A phenylalanine, the only aromatic residue in the binding site, sits on an exposed strand of the target, an SRPBCC domain-containing protein from Bacteroidota. Beside that strand lies a helical surface of mixed charged and nonpolar side chains.

Target sequence: MKEKFVIQVLLKTSAKVLESKISTPAGLGEWFCEDVNEREGHYFFKWDNHEEKAALLAHKPFQFIRFKWSEDEENNLDTFFEIATEKDALTSNITLVITDFSYPEDKDNSVMMWEQQIVKLRRLIGS

Starting minibinder, 63 residues: MASIEVSGRKDPDGNEYARATITVDGETVIKTFEREDYDSLEEAIEAALERAIEKMEELLAER

In silico complex, binder last:
Amino acid sequence: MKEKFVIQVLLKTSAKVLESKISTPAGLGEWFCEDVNEREGHYFFKWDNHEEKAALLAHKPFQFIRFKWSEDEENNLDTFFEIATEKDALTSNITLVITDFSYPEDKDNSVMMWEQQIVKLRRLIGS
Amino acid sequence: MASIEVSGRKDPDGNEYARATITVDGETVIKTFEREDYDSLEEAIEAALERAIEKMEELLAER
Repeated sequence: MKEKFVIQVLLKTSAKVLESKISTPAGLGEWFCEDVNEREGHYFFKWDNHEEKAALLAHKPFQFIRFKWSEDEENNLDTFFEIATEKDALTSNITLVITDFSYPEDKDNSVMMWEQQIVKLRRLIGS
Repeated sequence: MASIEVSGRKDPDGNEYARATITVDGETVIKTFEREDYDSLEEAIEAALERAIEKMEELLAER
């Protein structure tokens, strides 16, 4: 059974800049993967010679965007992955909140992959 | 089962950071603290410890 994990990272960026990078195919293709194509709510994320399909489950601008991997849907797994933002009312800081699911034996690798992607995002936005 | 792990780490570019991993009954929360946001890696680790304890308490209260 896949288990939920949450990654929280403090970013020094504007909400507008961050939203443009997490909620659009072009933005996601700059840090999350190498290229993203979207068609009618179906997202095709590409790495090297590898492509993964996900469905958009929900998007609330400046709050979160949530997806379902097609592989998990095909296997009837009750999962999702989500990129969310939380704004500090008193500062310019934004907390990036990633929610994802993995088998226990894969969790360390999944976290490391997200951390590598987040490094790219921080570099992209100058955070 | 409940646990906290805090460690200093380096990303692929060699930048240091602190990671806090909080696990309660199979639910895991990871918090990262970039070295550059603190005076030292030690201070980032201290922040990671403080936030991890607070998060552990929050998760336990939700049960």

The binder's third strand pairs with the target strand through backbone hydrogen bonds to K4, V6 and Q8. All structures and binding changes here come from computation, and none is measured. Each mutant is made from, and compared with, the current lead: the best design so far, initially the starting one.

## Mutant 1: I30H

What happens when histidine replaces I30 in the binder's third strand?

Result: I30H is predicted to be harmful. I30 rests against target F5 and I7 while its backbone bonds to V6 and Q8. Polar histidine probably suits that greasy patch poorly, though the mutant cannot be placed reliably.

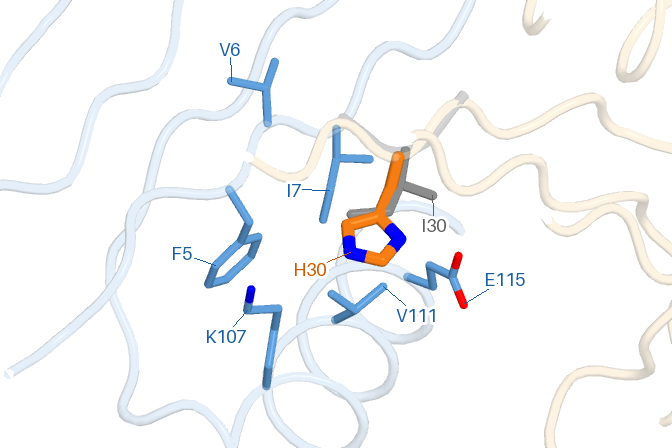
I30H near target F5, I7 and V111, with the old side chain gray, the new one orange and target residues blue. In every panel, a dashed line is a polar contact in that particular model; the text goes by what most predictions agree on, which may be fewer bonds.

## Mutant 2: T32N

How does asparagine fare in place of T32, farther along that strand?

Result: The edit is predicted to be harmless, with no gain, so T32 stays. Threonine bonds to target Q8 only through its backbone, so its side chain may have little to lose. The mutant's pose is uncertain.

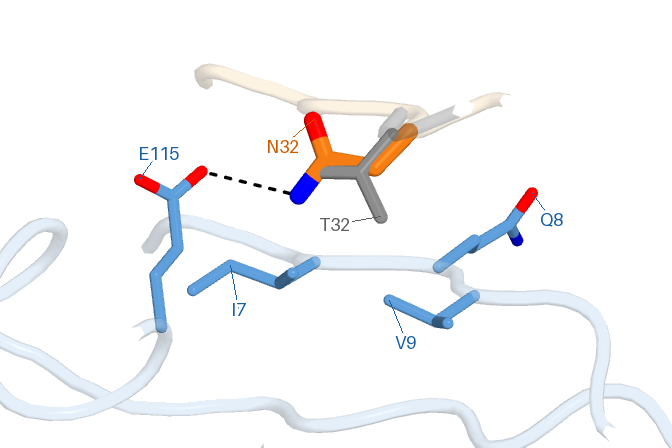
T32N beside target I7, Q8, V9 and E115.

## Mutant 3: K31F

What does phenylalanine do at the binder's neighbouring K31?

Result: K31F comes out neutral in the prediction and is not kept. Lysine lies against target Q8 and hydrogen-bonds to it. That bond may be dispensable, but no dependable pose shows what the ring does instead.

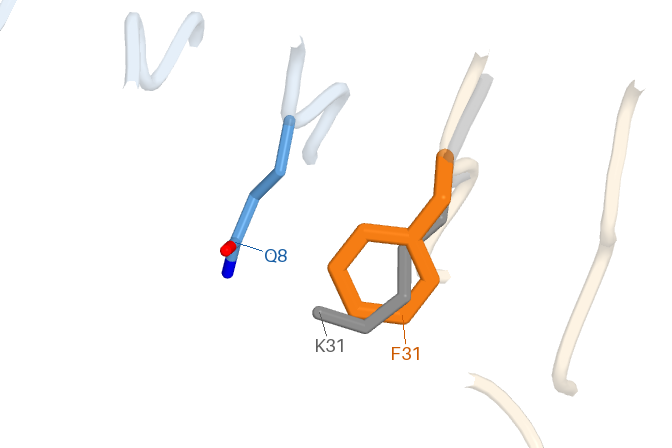
K31F beside target Q8.

## Mutant 4: D13A

What if the binder's loop residue D13 is trimmed to alanine?

Result: Trimming it is predicted to be harmless, and the current lead stands. Alanine cannot make aspartate's salt bridge to target R123, which suggests the pairing adds little, although this mutant's placement is also unresolved.

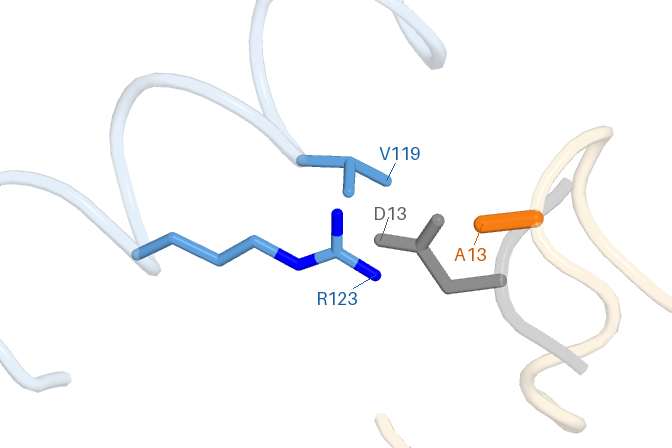
D13A with target V119 and R123.

## Mutant 5: T32I

How does isoleucine compare with threonine at binder position 32?

Result: T32I is predicted to be very helpful and joins the current lead. The backbone bond to target Q8 remains, and the side chain now meets I7, V9 and E115. Isoleucine keeps threonine's strand-friendly branching and probably buries nonpolar surface that neither threonine nor asparagine covers well.

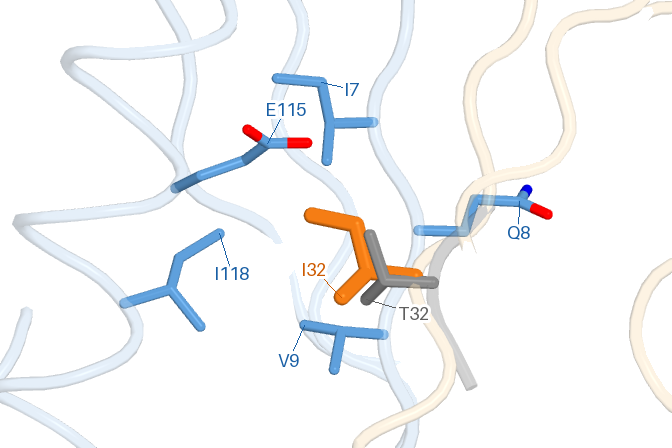
T32I among target I7, V9, E115 and I118.

## Mutant 6: R19F

What follows when R19, on the binder's second strand, becomes phenylalanine?

Result: The predicted effect is very harmful. A salt bridge to target E115 gives way to contact with V111, and binder I30 loses touch with target F5. The new nonpolar contact apparently cannot repay those losses.

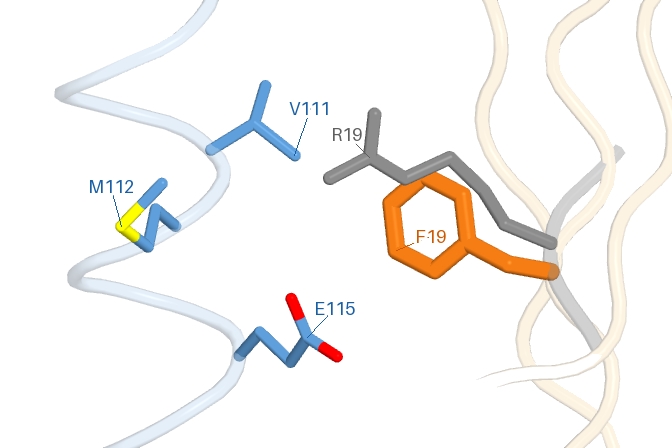
R19F near target V111, M112 and E115.

## Mutant 7: G26K

What comes of putting lysine at the binder's loop residue G26?

Result: G26K is predicted to be helpful and is carried forward. Glycine has no lasting contact with the target, whereas lysine reaches E3. Their opposite charges may contribute, although no salt bridge appears.

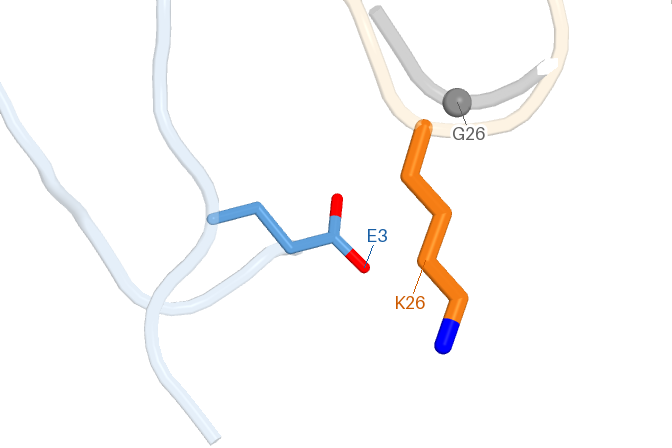
G26K beside target E3.

## Mutant 8: D37L

How does leucine fare at D37, in the loop after the binder's third strand?

Result: This edit is predicted to be very harmful. Aspartate forms salt bridges with target K12 and R122, while leucine simply lies against L10 and K12. Binder E36 also loses its bridge to R122, though binder D11 gains one. The lost charge pairing probably outweighs the added packing.

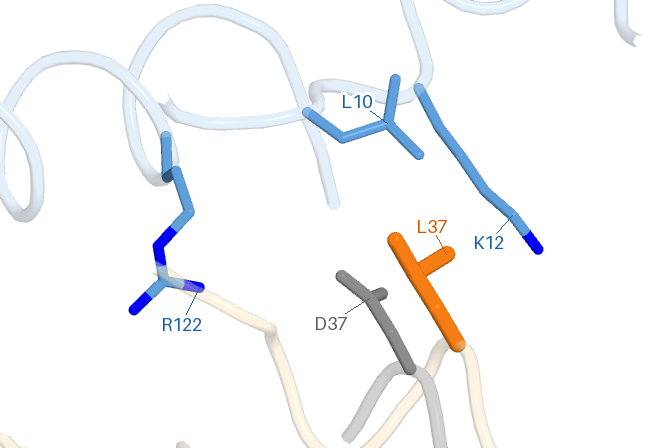
D37L with target L10, K12 and R122.

## Mutant 9: P12D

What if aspartate replaces P12, in the loop between the binder's first and second strands?

Result: The prediction marks P12D as very harmful. Proline touches target Q116, but aspartate finds no stable partner and the binder shifts position. Proline's rigid ring may help hold the loop in shape.

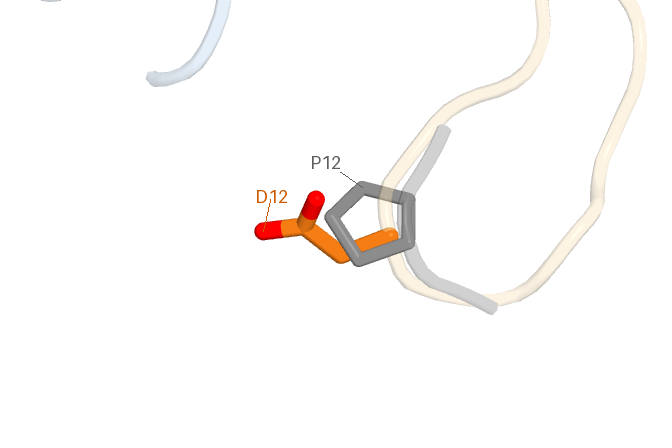
P12D, with the old binder overlaid on the new pose and no target residue near enough to draw.

## Mutant 10: I30K

What does lysine do at the binder's strand position 30?

Result: I30K is predicted to be very harmful. In the current lead, isoleucine nestles among target F5, I7 and V111. Burying a charge there would probably be costly, though the mutant yields no trustworthy pose.

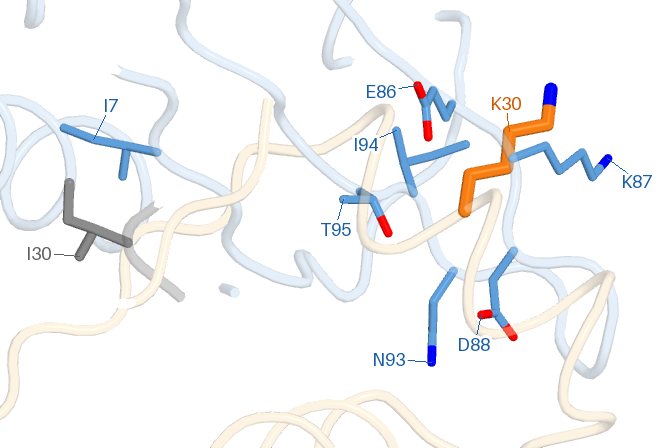
I30K overlaid on the earlier design's pose, with target residues including I7, E86, D88 and T95.

## Mutant 11: T28I

What happens when T28, early in the binder's third strand, becomes isoleucine?

Result: A very harmful change is predicted. Contacts with target F5 and K107 persist, as does the backbone bond to V6, but the hydrogen bond to K107 disappears. Threonine's hydroxyl therefore seems to matter here.

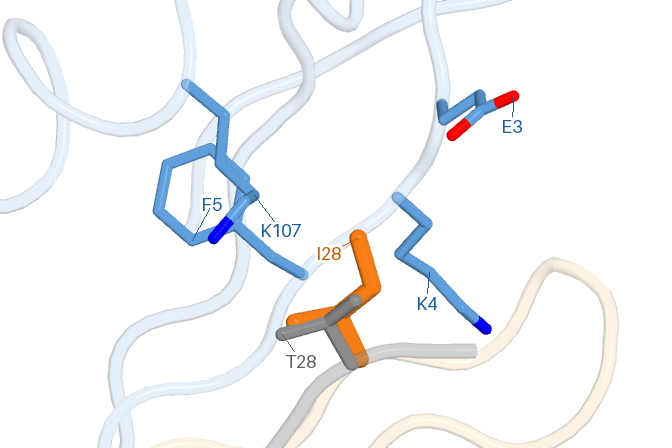
T28I near target E3, K4, F5 and K107.

## Mutant 12: I30A

How does the binder respond when I30 shrinks to alanine?

Result: Shrinking it is predicted to be very harmful. A methyl group probably cannot fill the space among target F5, I7 and V111. The pose is uncertain, but together with histidine and lysine, this suggests a need for both bulk and nonpolar character.

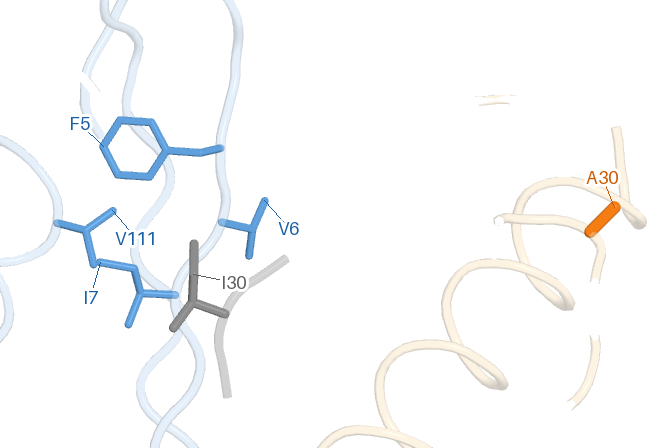
I30A overlaid on the earlier design's pose, beside target F5, V6, I7 and V111.

## Mutant 13: K26R

Does it matter whether the binder's loop carries lysine or arginine at position 26?

Result: K26R is predicted to be harmless but no better, so lysine stays. Both residues lean on target E3, suggesting that either long, positive side chain serves.

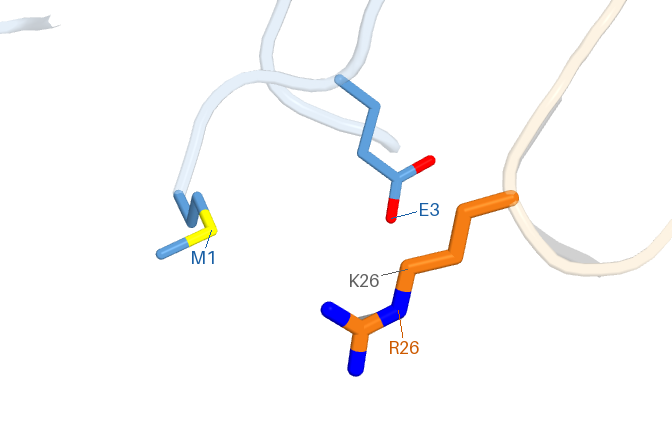
K26R with target M1 and E3.

## Mutant 14: E34Y

What does tyrosine do in place of E34, late in the binder's third strand?

Result: Predicted to be very helpful, E34Y enters the current lead. Tyrosine gives up glutamate's salt bridge to target R122 but still lies against that residue, and also reaches V9. Its ring plausibly covers the gap between the target's strand and helix. The gain comes despite binder I30 losing contact with target F5.

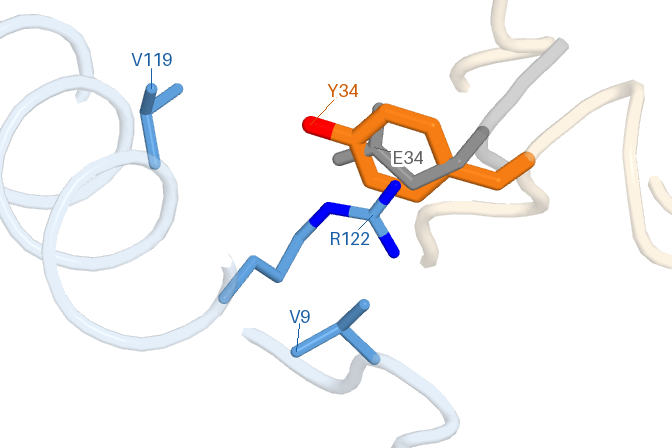
E34Y among target V9, V119 and R122.

## Mutant 15: T28I

With Y34 in the binder, how does T28I fare?

Result: The edit is again predicted to be harmful, though less severely. Isoleucine adds contact with target F5 but forfeits the hydrogen bond to K107. Elsewhere, binder K26 leaves target E3, and binder D11 gains a bridge to target R122. The missing hydrogen bond, common to both attempts, is the likeliest cause.

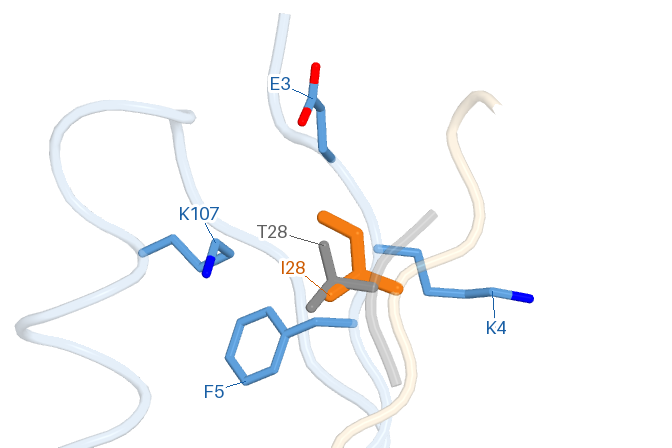
T28I beside target E3, K4, F5 and K107.

## Mutant 16: D37L

And how does D37L fare with Y34 present?

Result: This time it is predicted to be helpful, and it is kept. Leucine again meets target L10 and K12, and binder D11 again gains a bridge to R122. Binder I32 adds a backbone bond to target L10 and contact with E115.

The current lead going into this mutant differs from that of mutant 8 only by E34Y. Here D37 bridges only to target K12, and binder E36 does not lose R122, so removing the aspartate probably costs less.

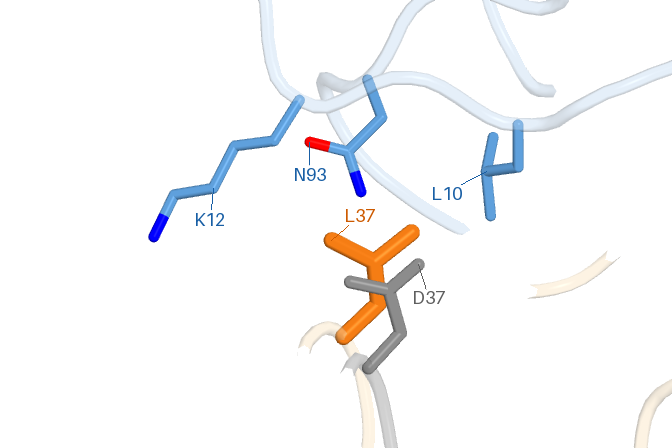
D37L with target L10, K12 and N93.

## Mutant 17: R19K

What if lysine takes the place of R19 on the binder's second strand?

Result: The swap is predicted to be harmless, without gain, so arginine stays. Lysine preserves the salt bridge to target E115, although binder I32 loses contact with that residue. Set beside R19F, this suggests that positive charge is what counts.

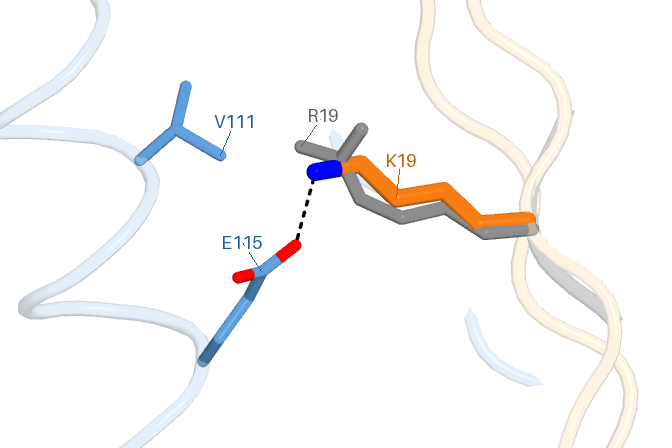
R19K near target V111 and E115.

## What the target asks of a binder

The best design overall carries G26K, T32I, E34Y and D37L. It is predicted to bind far better than the start, and its interface is modelled with confidence.

Final sequence: MASIEVSGRKDPDGNEYARATITVDKETVIKIFYRELYDSLEEAIEAALERAIEKMEELLAER

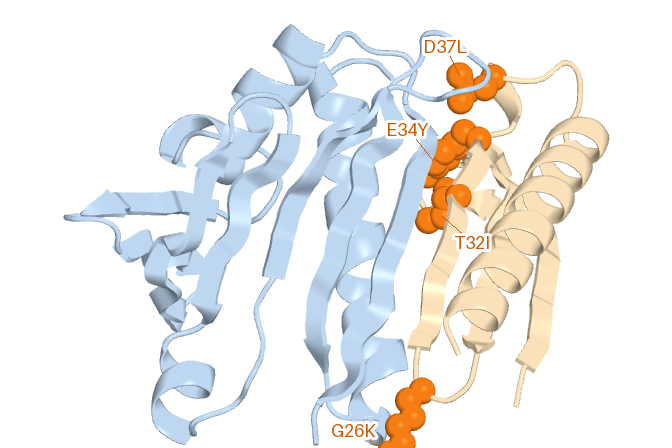
The whole final complex, with the target pale blue, the binder pale orange and side chains that differ from the start as orange spheres.

The predictions favor a binder strand whose backbone pairs with target V6, Q8 and L10, and whose large side chains cover the adjoining nonpolar surface. That means isoleucine at binder position 30 against target I7 and V111, isoleucine at 32 against V9, and tyrosine at 34 against V9 and R122.

Around this core, they favor threonine at binder position 28 to hydrogen-bond with target K107, and lysine or arginine at 19 and 26, facing target E115 and E3 respectively. Leucine at 37, against target L10 and K12, is favored only once Y34 is present, so a rejected edit can merit another try after its surroundings change. Binder positions 13 and 31 seem more tolerant, on uncertain structural evidence.

The predictions argue against small, polar or charged residues at binder position 30, against trading the hydroxyl at 28 or the charge at 19 for nonpolar bulk, and against aspartate in place of the loop proline at 12.